# Side-chain swaps in a nanobody against a DUF1934 protein

The target is a DUF1934 domain-containing protein from Fusobacteriota.

Target sequence: MKLRVKTTDSFGENYDKTFEATKEESNVGIKYTYSDEHAKVRIFILKDKIQIIRDGDIRSNKLLKENQKTSFAYKASYMSRNFEIFTKSLTIVDKKISAVYSIFEEDEILNELTLDIIEL

Starting nanobody, numbered sequentially along the chain: QVQLQESGGGLVQAGGSLRLSCAASGTTFSRYNFGWYRQAPGKERELVAGILSDGSTTYADSVKSRFTISRDNAKNTVYLQMNSLKPEDTAVYYCAADNEVSTDYDYWGQGTQVTVSS

Folding the sequences together gives this model.
């Protein structure tokens, strides 16, 4: 199936790609799996949260839960860092998932992002 | 979209020096981390050196004291100065960029060949 992944940030970065993905459904949630040029990505859509795992030369694990601070782990060959995420909104509406969240380190806001995940 | 272009590779005798350049376009360069990686035939790609947006650096043990990574934010360019080159440094060298507080997508150049003859 086709999955469109869109991200924008407060610095004008824009990512908008469509992938051939696999979808797995269960009574606990949805799992999308796709690969881009550099990594395997797994997106878990659960009742009240989204988890996004990137596995490549860059490895990351983002947890998004509406109106909560959650963990964001980031690992590259030359560094490993942990951040916090605060998700302002998380909407799951038929074939579209939307989130607005901020990334923090030591109470300093570093970025705000909009994420859309769209089944095509 | 970030685009990366490596240059400065070539053939050099053992004990010689080369300077690789990685020109970046399509982004705010100062917000990005950069790494130099290499891949020899039949081997896995490995980190050679990394430089964070704050200027801090990391080196693989095999190149420590011989290689120096640097960045010039005014020229949107990352450099790898390679001294005291050995035949085992022969590889394709890649530049890569990432921003840990933005999208998770990492950007890669197409590579430049470095060949060190004995």

Every structure and binding effect here is computed rather than measured.

## Asparagine 33 to methionine

The binder's Asn33, in CDR1, rests against the target's Tyr78. What happens with a longer, greasier methionine?

The swap is predicted to bind far worse than the baseline, the best design so far. Met33 reaches both Tyr74 and Tyr78, but the binder's Asp98 loses its hydrogen bond to Tyr78, suggesting a disturbed local fit.

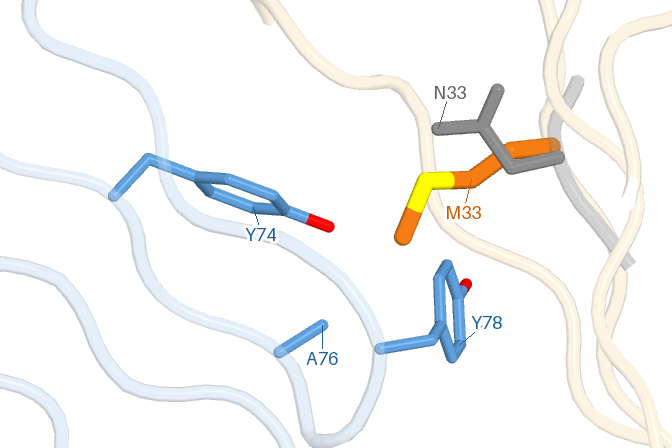
Asparagine 33 to methionine near Tyr74, Ala76 and Tyr78, with the old side chain gray, the new one orange and target residues blue. Dashes in these pictures mark polar contacts in a single prediction; the description keeps to bonds found in a majority of the models.

## Asparagine 33 to leucine

Leucine is nonpolar but close to asparagine in shape. Can it take Asn33's place against the target's Tyr78?

The calculation strongly disfavors it. Leu33 touches Tyr74 instead, and the binder's Asp98 again loses its bond to Tyr78. Shape alone seems insufficient.

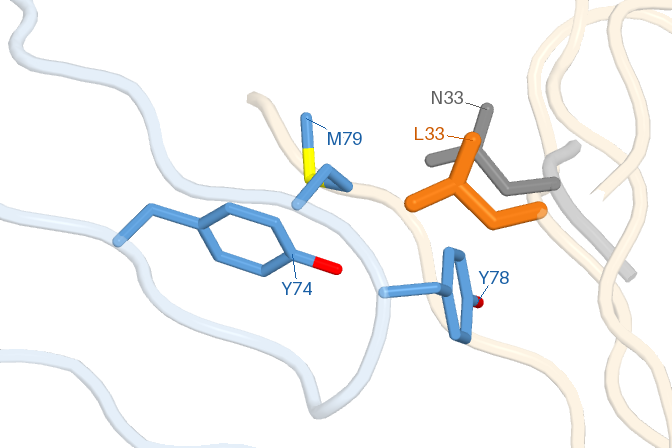
Asparagine 33 to leucine, with target Tyr74, Tyr78 and Met79.

## Glycine 35 to leucine

Gly35, in the binder's CDR1, makes no lasting contact with the target. What does adding a side chain do?

It gives a poorer predicted binder. Leu35 reaches the target's Tyr78 while the binder's Asn33 loses hold of it, so the leucine may displace a useful contact.

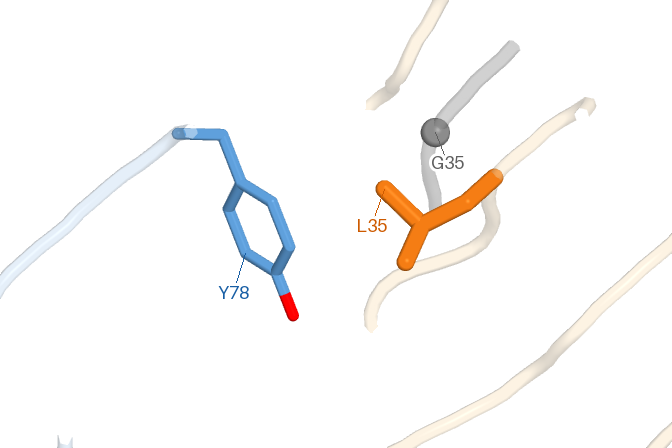
Glycine 35 to leucine, with target Tyr78.

## Leucine 52 to proline

In CDR2, the binder's Leu52 lies against the target's Tyr78. How does a compact, rigid proline compare?

This design is predicted to bind better and becomes the baseline. Pro52 touches both Tyr78 and Met79. Its nonpolar ring suits these neighbors and may also steady the binder's loop.

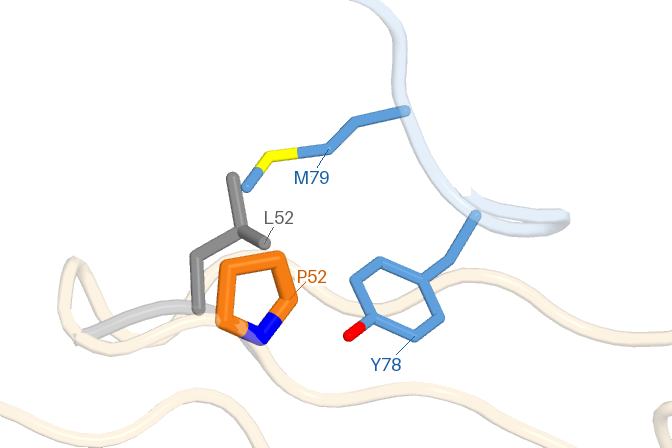
Leucine 52 to proline, with target Tyr78 and Met79.

## Serine 102 to threonine

The binder's Ser102, in CDR3, hydrogen-bonds to the target's Asp9. Threonine keeps the hydroxyl, so does its extra methyl matter?

The swap is predicted to destabilize the complex. Thr102 retains the bond and adds one from its backbone to the target's Lys62. Meanwhile, the binder's Asp106 comes near the target's Asp36, a possible source of repulsion.

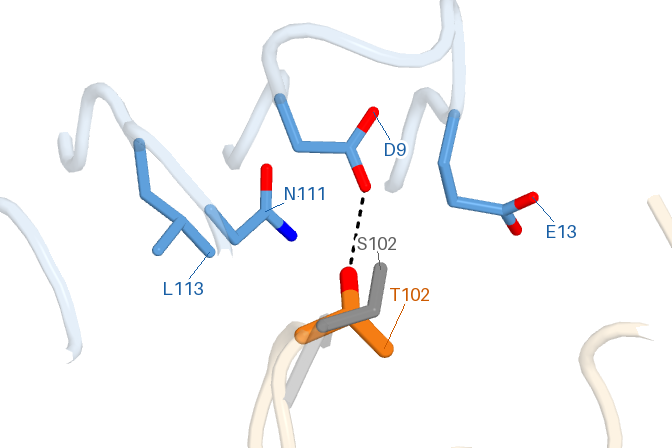
Serine 102 to threonine, with target Asp9, Glu13, Asn111 and Leu113.

## Glutamate 100 to alanine

Glu100, in the binder's CDR3, contacts the target's Tyr74 and Phe83 and forms a salt bridge with Arg81. What follows from trimming it to a methyl group?

Predicted binding is about unchanged, and the baseline stays. Ala100 still touches both rings. The binder's Asp54 now pairs with Arg81, perhaps making up for the lost bridge.

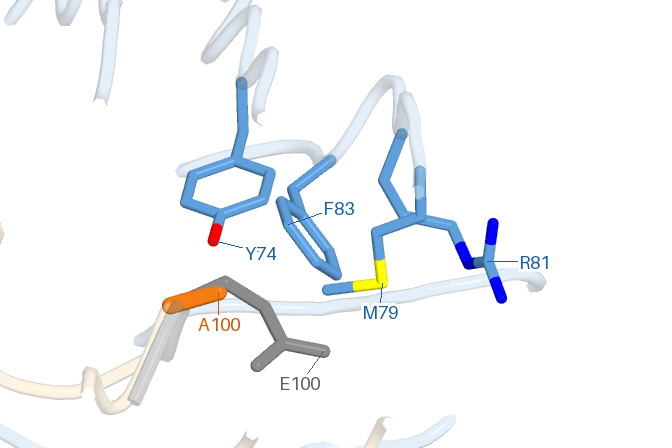
Glutamate 100 to alanine, with target Tyr74, Met79, Arg81 and Phe83.

## Aspartate 106 to asparagine

The binder's Asp106, in CDR3, forms a salt bridge with the target's Arg54 and leans on Ile58. How does a neutral counterpart fare?

It is a far poorer predicted binder. Asn106 keeps the Ile58 contact but offers Arg54 only a hydrogen bond, which suggests that the charge pairing matters.

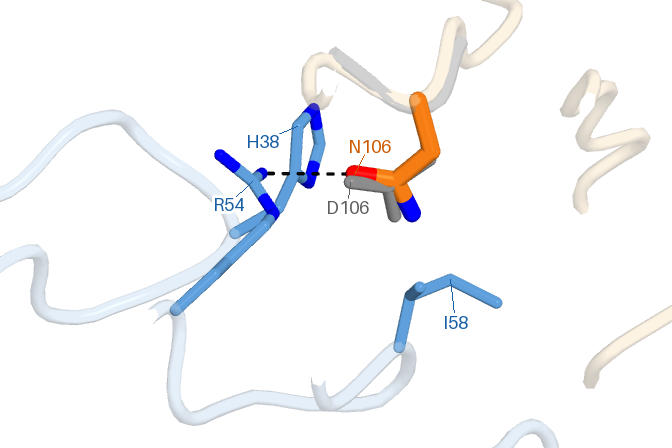
Aspartate 106 to asparagine, with target His38, Arg54 and Ile58.

## Aspartate 104 to glutamate

Also in CDR3, the binder's Asp104 pairs with the target's Lys62 and makes a backbone hydrogen bond to Arg54. What if the same charge reaches one carbon farther?

The design is predicted to bind far worse. Glu104 holds no consistent contact, and the binder's Thr103 leaves the target's Thr7. The longer chain probably fits poorly.

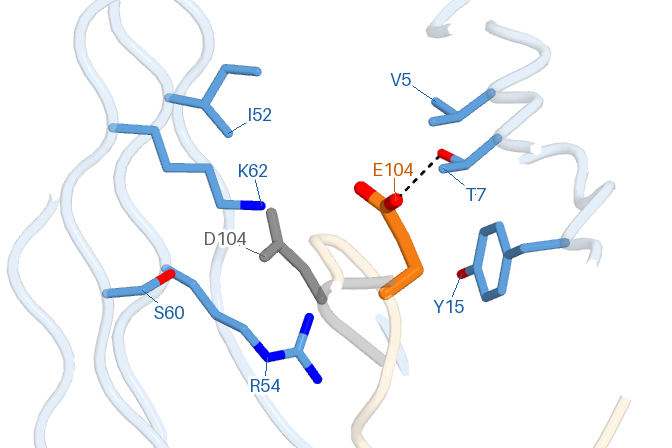
Aspartate 104 to glutamate, with target residues including Arg54, Ser60 and Lys62.

## Glutamate 100 to tyrosine

Besides pairing with the target's Arg81, the binder's Glu100 touches aromatic Tyr74 and Phe83. Would another ring suit that company?

Tyrosine is strongly disfavored by the calculation. It contacts both rings and Met79 but gives up the salt bridge. Alanine lost that bridge without predicted harm, so bulk, or the lack of a replacement partner for Arg81, may be responsible.

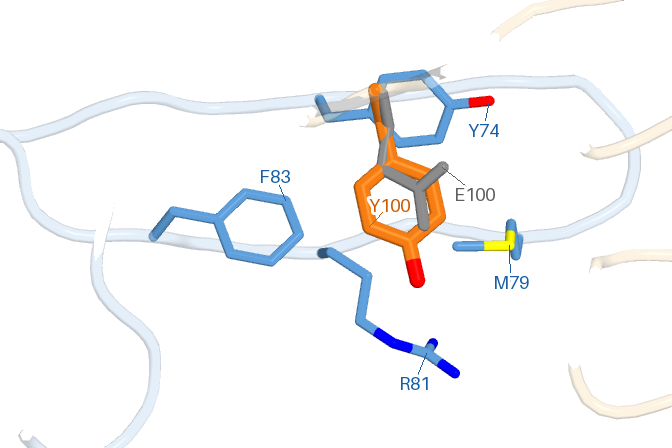
Glutamate 100 to tyrosine, with target Tyr74, Met79, Arg81 and Phe83.

## Aspartate 104 to asparagine

The binder's Asp104 bonds to the target's Arg54 through its backbone and to Lys62 through its charge. What comes of keeping its length but making it neutral?

The swap is predicted to stabilize the complex and joins Pro52 in the baseline. Asn104 loses the salt bridge but keeps the backbone bond, hydrogen-bonds to Ser60 and nestles against Phe72. With the glutamate result, this suggests that a short polar side chain matters more than charge.

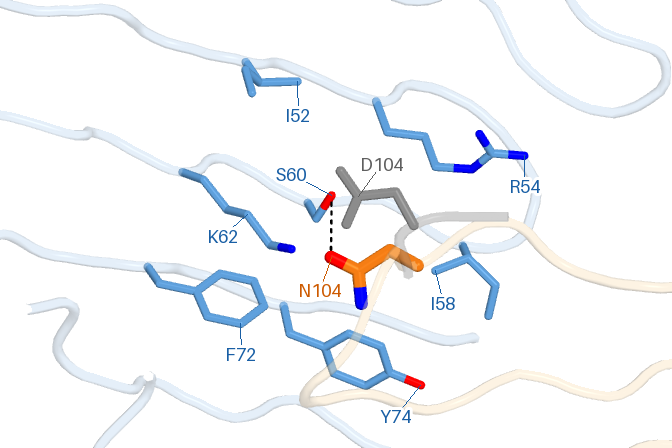
Aspartate 104 to asparagine, with target residues including Arg54, Ser60, Lys62 and Phe72.

## Proline 52 to leucine

The binder's Pro52 touches the target's Tyr78 and Met79. With Asn104 in place, how does the original leucine compare?

The reversal is predicted to bind far worse. Leu52 touches only Tyr78, and the binder's Thr58 loses a hydrogen bond to that tyrosine's backbone. Proline probably helps seat CDR2 on this target loop.

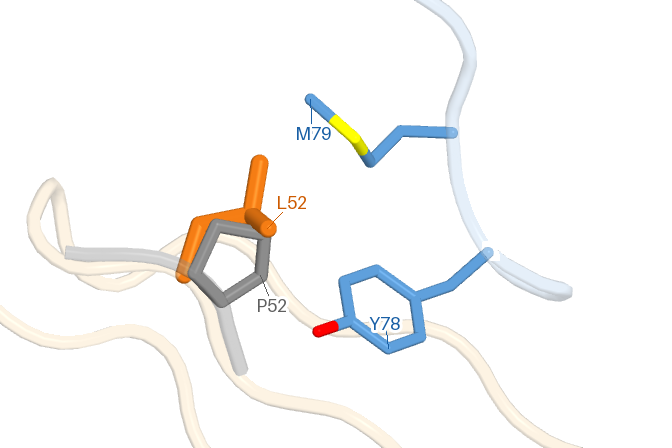
Proline 52 to leucine, with target Tyr78 and Met79.

## Tyrosine 105 to arginine

Tyr105, in the binder's CDR3, lies against the target's Tyr15, Lys17, Asp36 and His38, and hydrogen-bonds to Lys17 and Glu37. How does a positive charge fare in this mixed patch?

The calculation disfavors it. Arg105 keeps Tyr15 and forms a salt bridge with Asp36, but drops the other contacts and approaches the target's positive Arg54. One charge pair apparently cannot offset those costs.

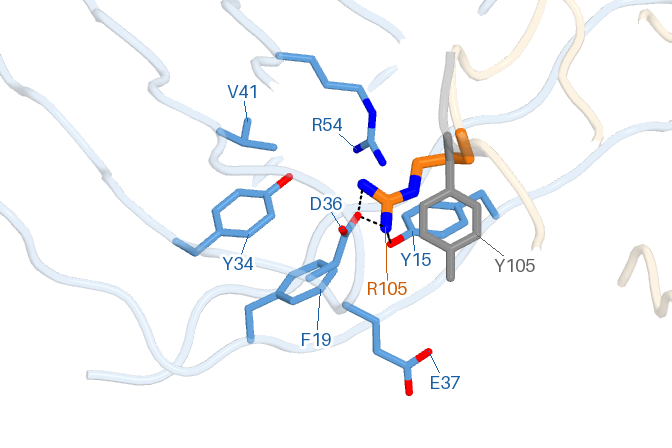
Tyrosine 105 to arginine, with target residues including Tyr15, Asp36, Glu37 and Arg54.

## Asparagine 33 to threonine

The binder's Asn33 still rests on the target's Tyr78. What about a smaller residue that remains polar?

Threonine makes a much poorer predicted binder. It only grazes Tyr74 and Met79, and the binder's Thr58 and Asp98 both lose hydrogen bonds to Tyr78. Polarity alone does not seem to preserve the fit.

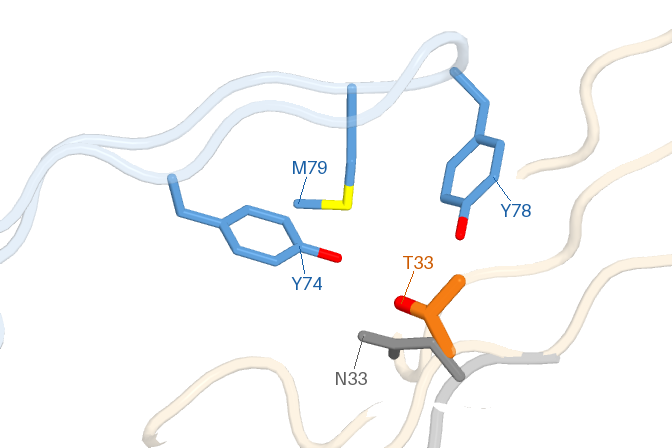
Asparagine 33 to threonine, with target Tyr74, Tyr78 and Met79.

## Threonine 103 to leucine

In the binder's CDR3, Thr103 touches only the target's Thr7. What does a larger hydrophobic side chain bring?

It is predicted to destabilize the complex greatly. Leu103 spreads across Thr7 to Asp9 and Glu13 to Tyr15, a mostly polar surface. The binder's Ser102 and Asn104 each lose a contact, so the added bulk may push the loop out of place.

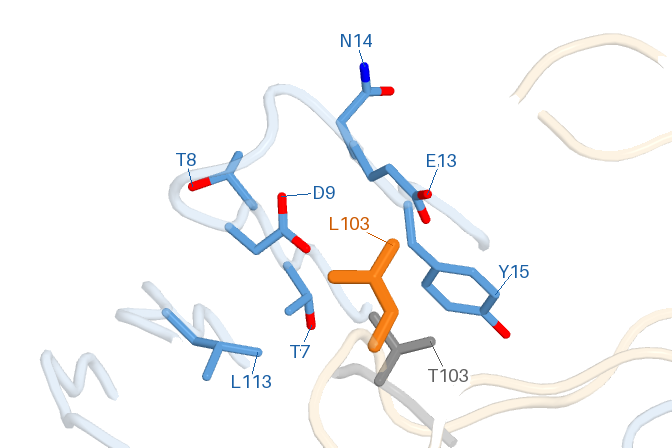
Threonine 103 to leucine, with target Thr7, Thr8, Asp9, Glu13, Asn14, Tyr15 and Leu113.

## Asparagine 33 to aspartate

Aspartate nearly matches the binder's Asn33 in shape but carries a charge. How does it do beside the target's Tyr78?

This design is predicted to bind far worse. Asp33 keeps the Tyr78 contact, and scattered changes elsewhere offer no clear explanation. Taken together, the swaps here suggest a need for both asparagine's shape and its neutral amide.

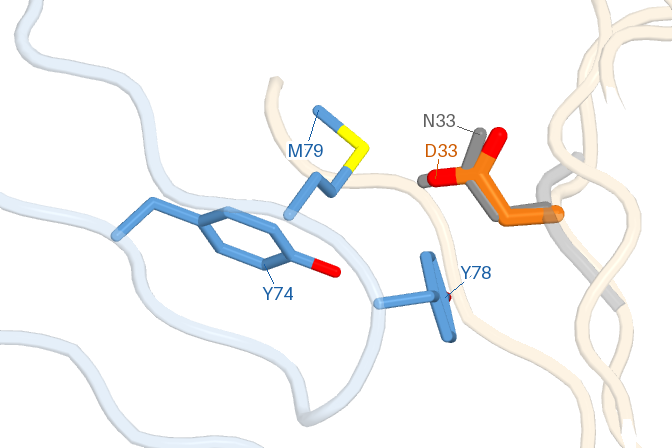
Asparagine 33 to aspartate, with target Tyr74, Tyr78 and Met79.

## Glycine 50 to histidine

Gly50, in the binder's CDR2, just brushes the target's Tyr78. What happens when a polar ring fills that space?

The calculation strongly disfavors the swap. His50 touches and hydrogen-bonds to Tyr78, but the binder's Asn33 and Pro52 lose that tyrosine, and Leu47 loses the target's Ser77. The space is probably needed for the target's loop to settle.

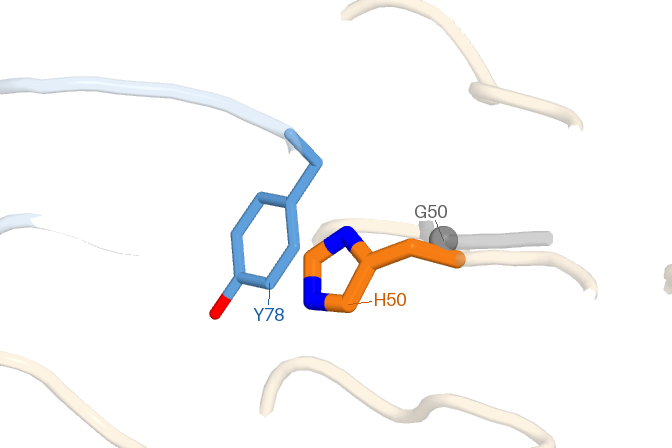
Glycine 50 to histidine, with target Tyr78.

## Aspartate 98 to asparagine

The binder's Asp98, in CDR3, touches the target's Ile58 and hydrogen-bonds to Tyr74 and Tyr78. Can an amide do the same job?

The result is a far poorer predicted binder, although Asn98 keeps all these contacts. A carboxylate may accept stronger hydrogen bonds from the tyrosine hydroxyls. The binder's Glu100, Asn104 and Tyr105 also each lose a contact.

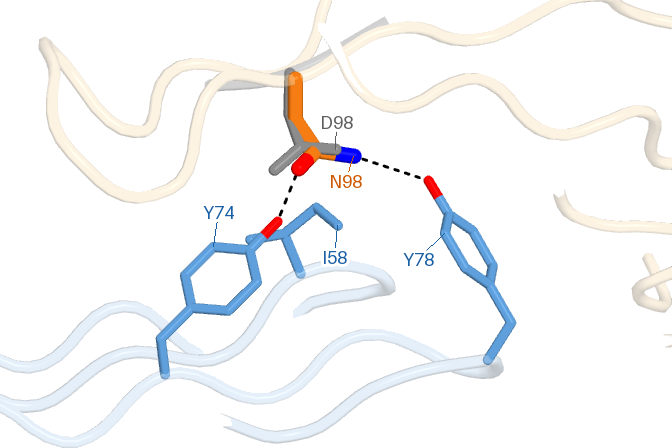
Aspartate 98 to asparagine, with target Ile58, Tyr74 and Tyr78.

## The resulting design

The best design carries leucine 52 to proline and aspartate 104 to asparagine. Its modelled interface is confident, and it is predicted to bind far better than the starting nanobody.

Final sequence: QVQLQESGGGLVQAGGSLRLSCAASGTTFSRYNFGWYRQAPGKERELVAGIPSDGSTTYADSVKSRFTISRDNAKNTVYLQMNSLKPEDTAVYYCAADNEVSTNYDYWGQGTQVTVSS

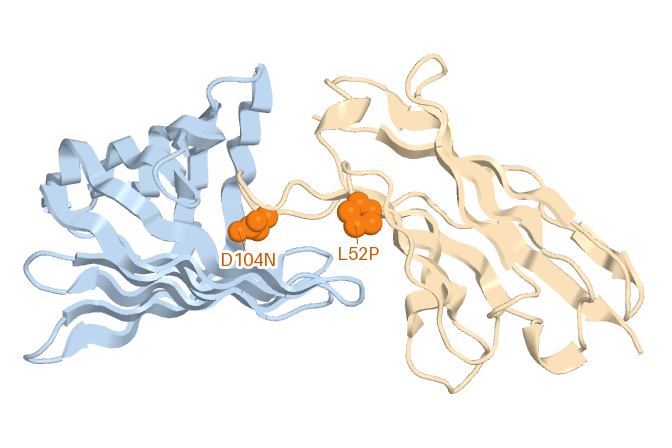
The final complex, with the target pale blue, the binder pale orange and side chains that differ from the start as orange spheres.

## What this target wants from a binder

Around the target's Tyr78 and Met79, the predictions favor a close, uncrowded fit: asparagine at binder position 33, proline at 52, glycines at 35 and 50, and aspartate at 98 to bond with Tyr74 and Tyr78.

Along CDR3, they favor small polar residues at 102 and 103, and a short, neutral asparagine at 104 beside the target's Ser60 and Phe72. Tyrosine at 105 spans a mixed patch, while a negative charge at 106 pairs with the target's Arg54. Position 100 accepts glutamate or alanine. The binder's Val101 sits against the target's hydrophobic Phe83, Ile103 and Leu110, but no trial tests it.

The calculations argue against added bulk at 35, 50, 100 and 102 to 104, even where it gains contacts, and against a positive charge at 105. They also judge charge site by site: aspartate to asparagine is favored at 104 but strongly disfavored at 98 and 106.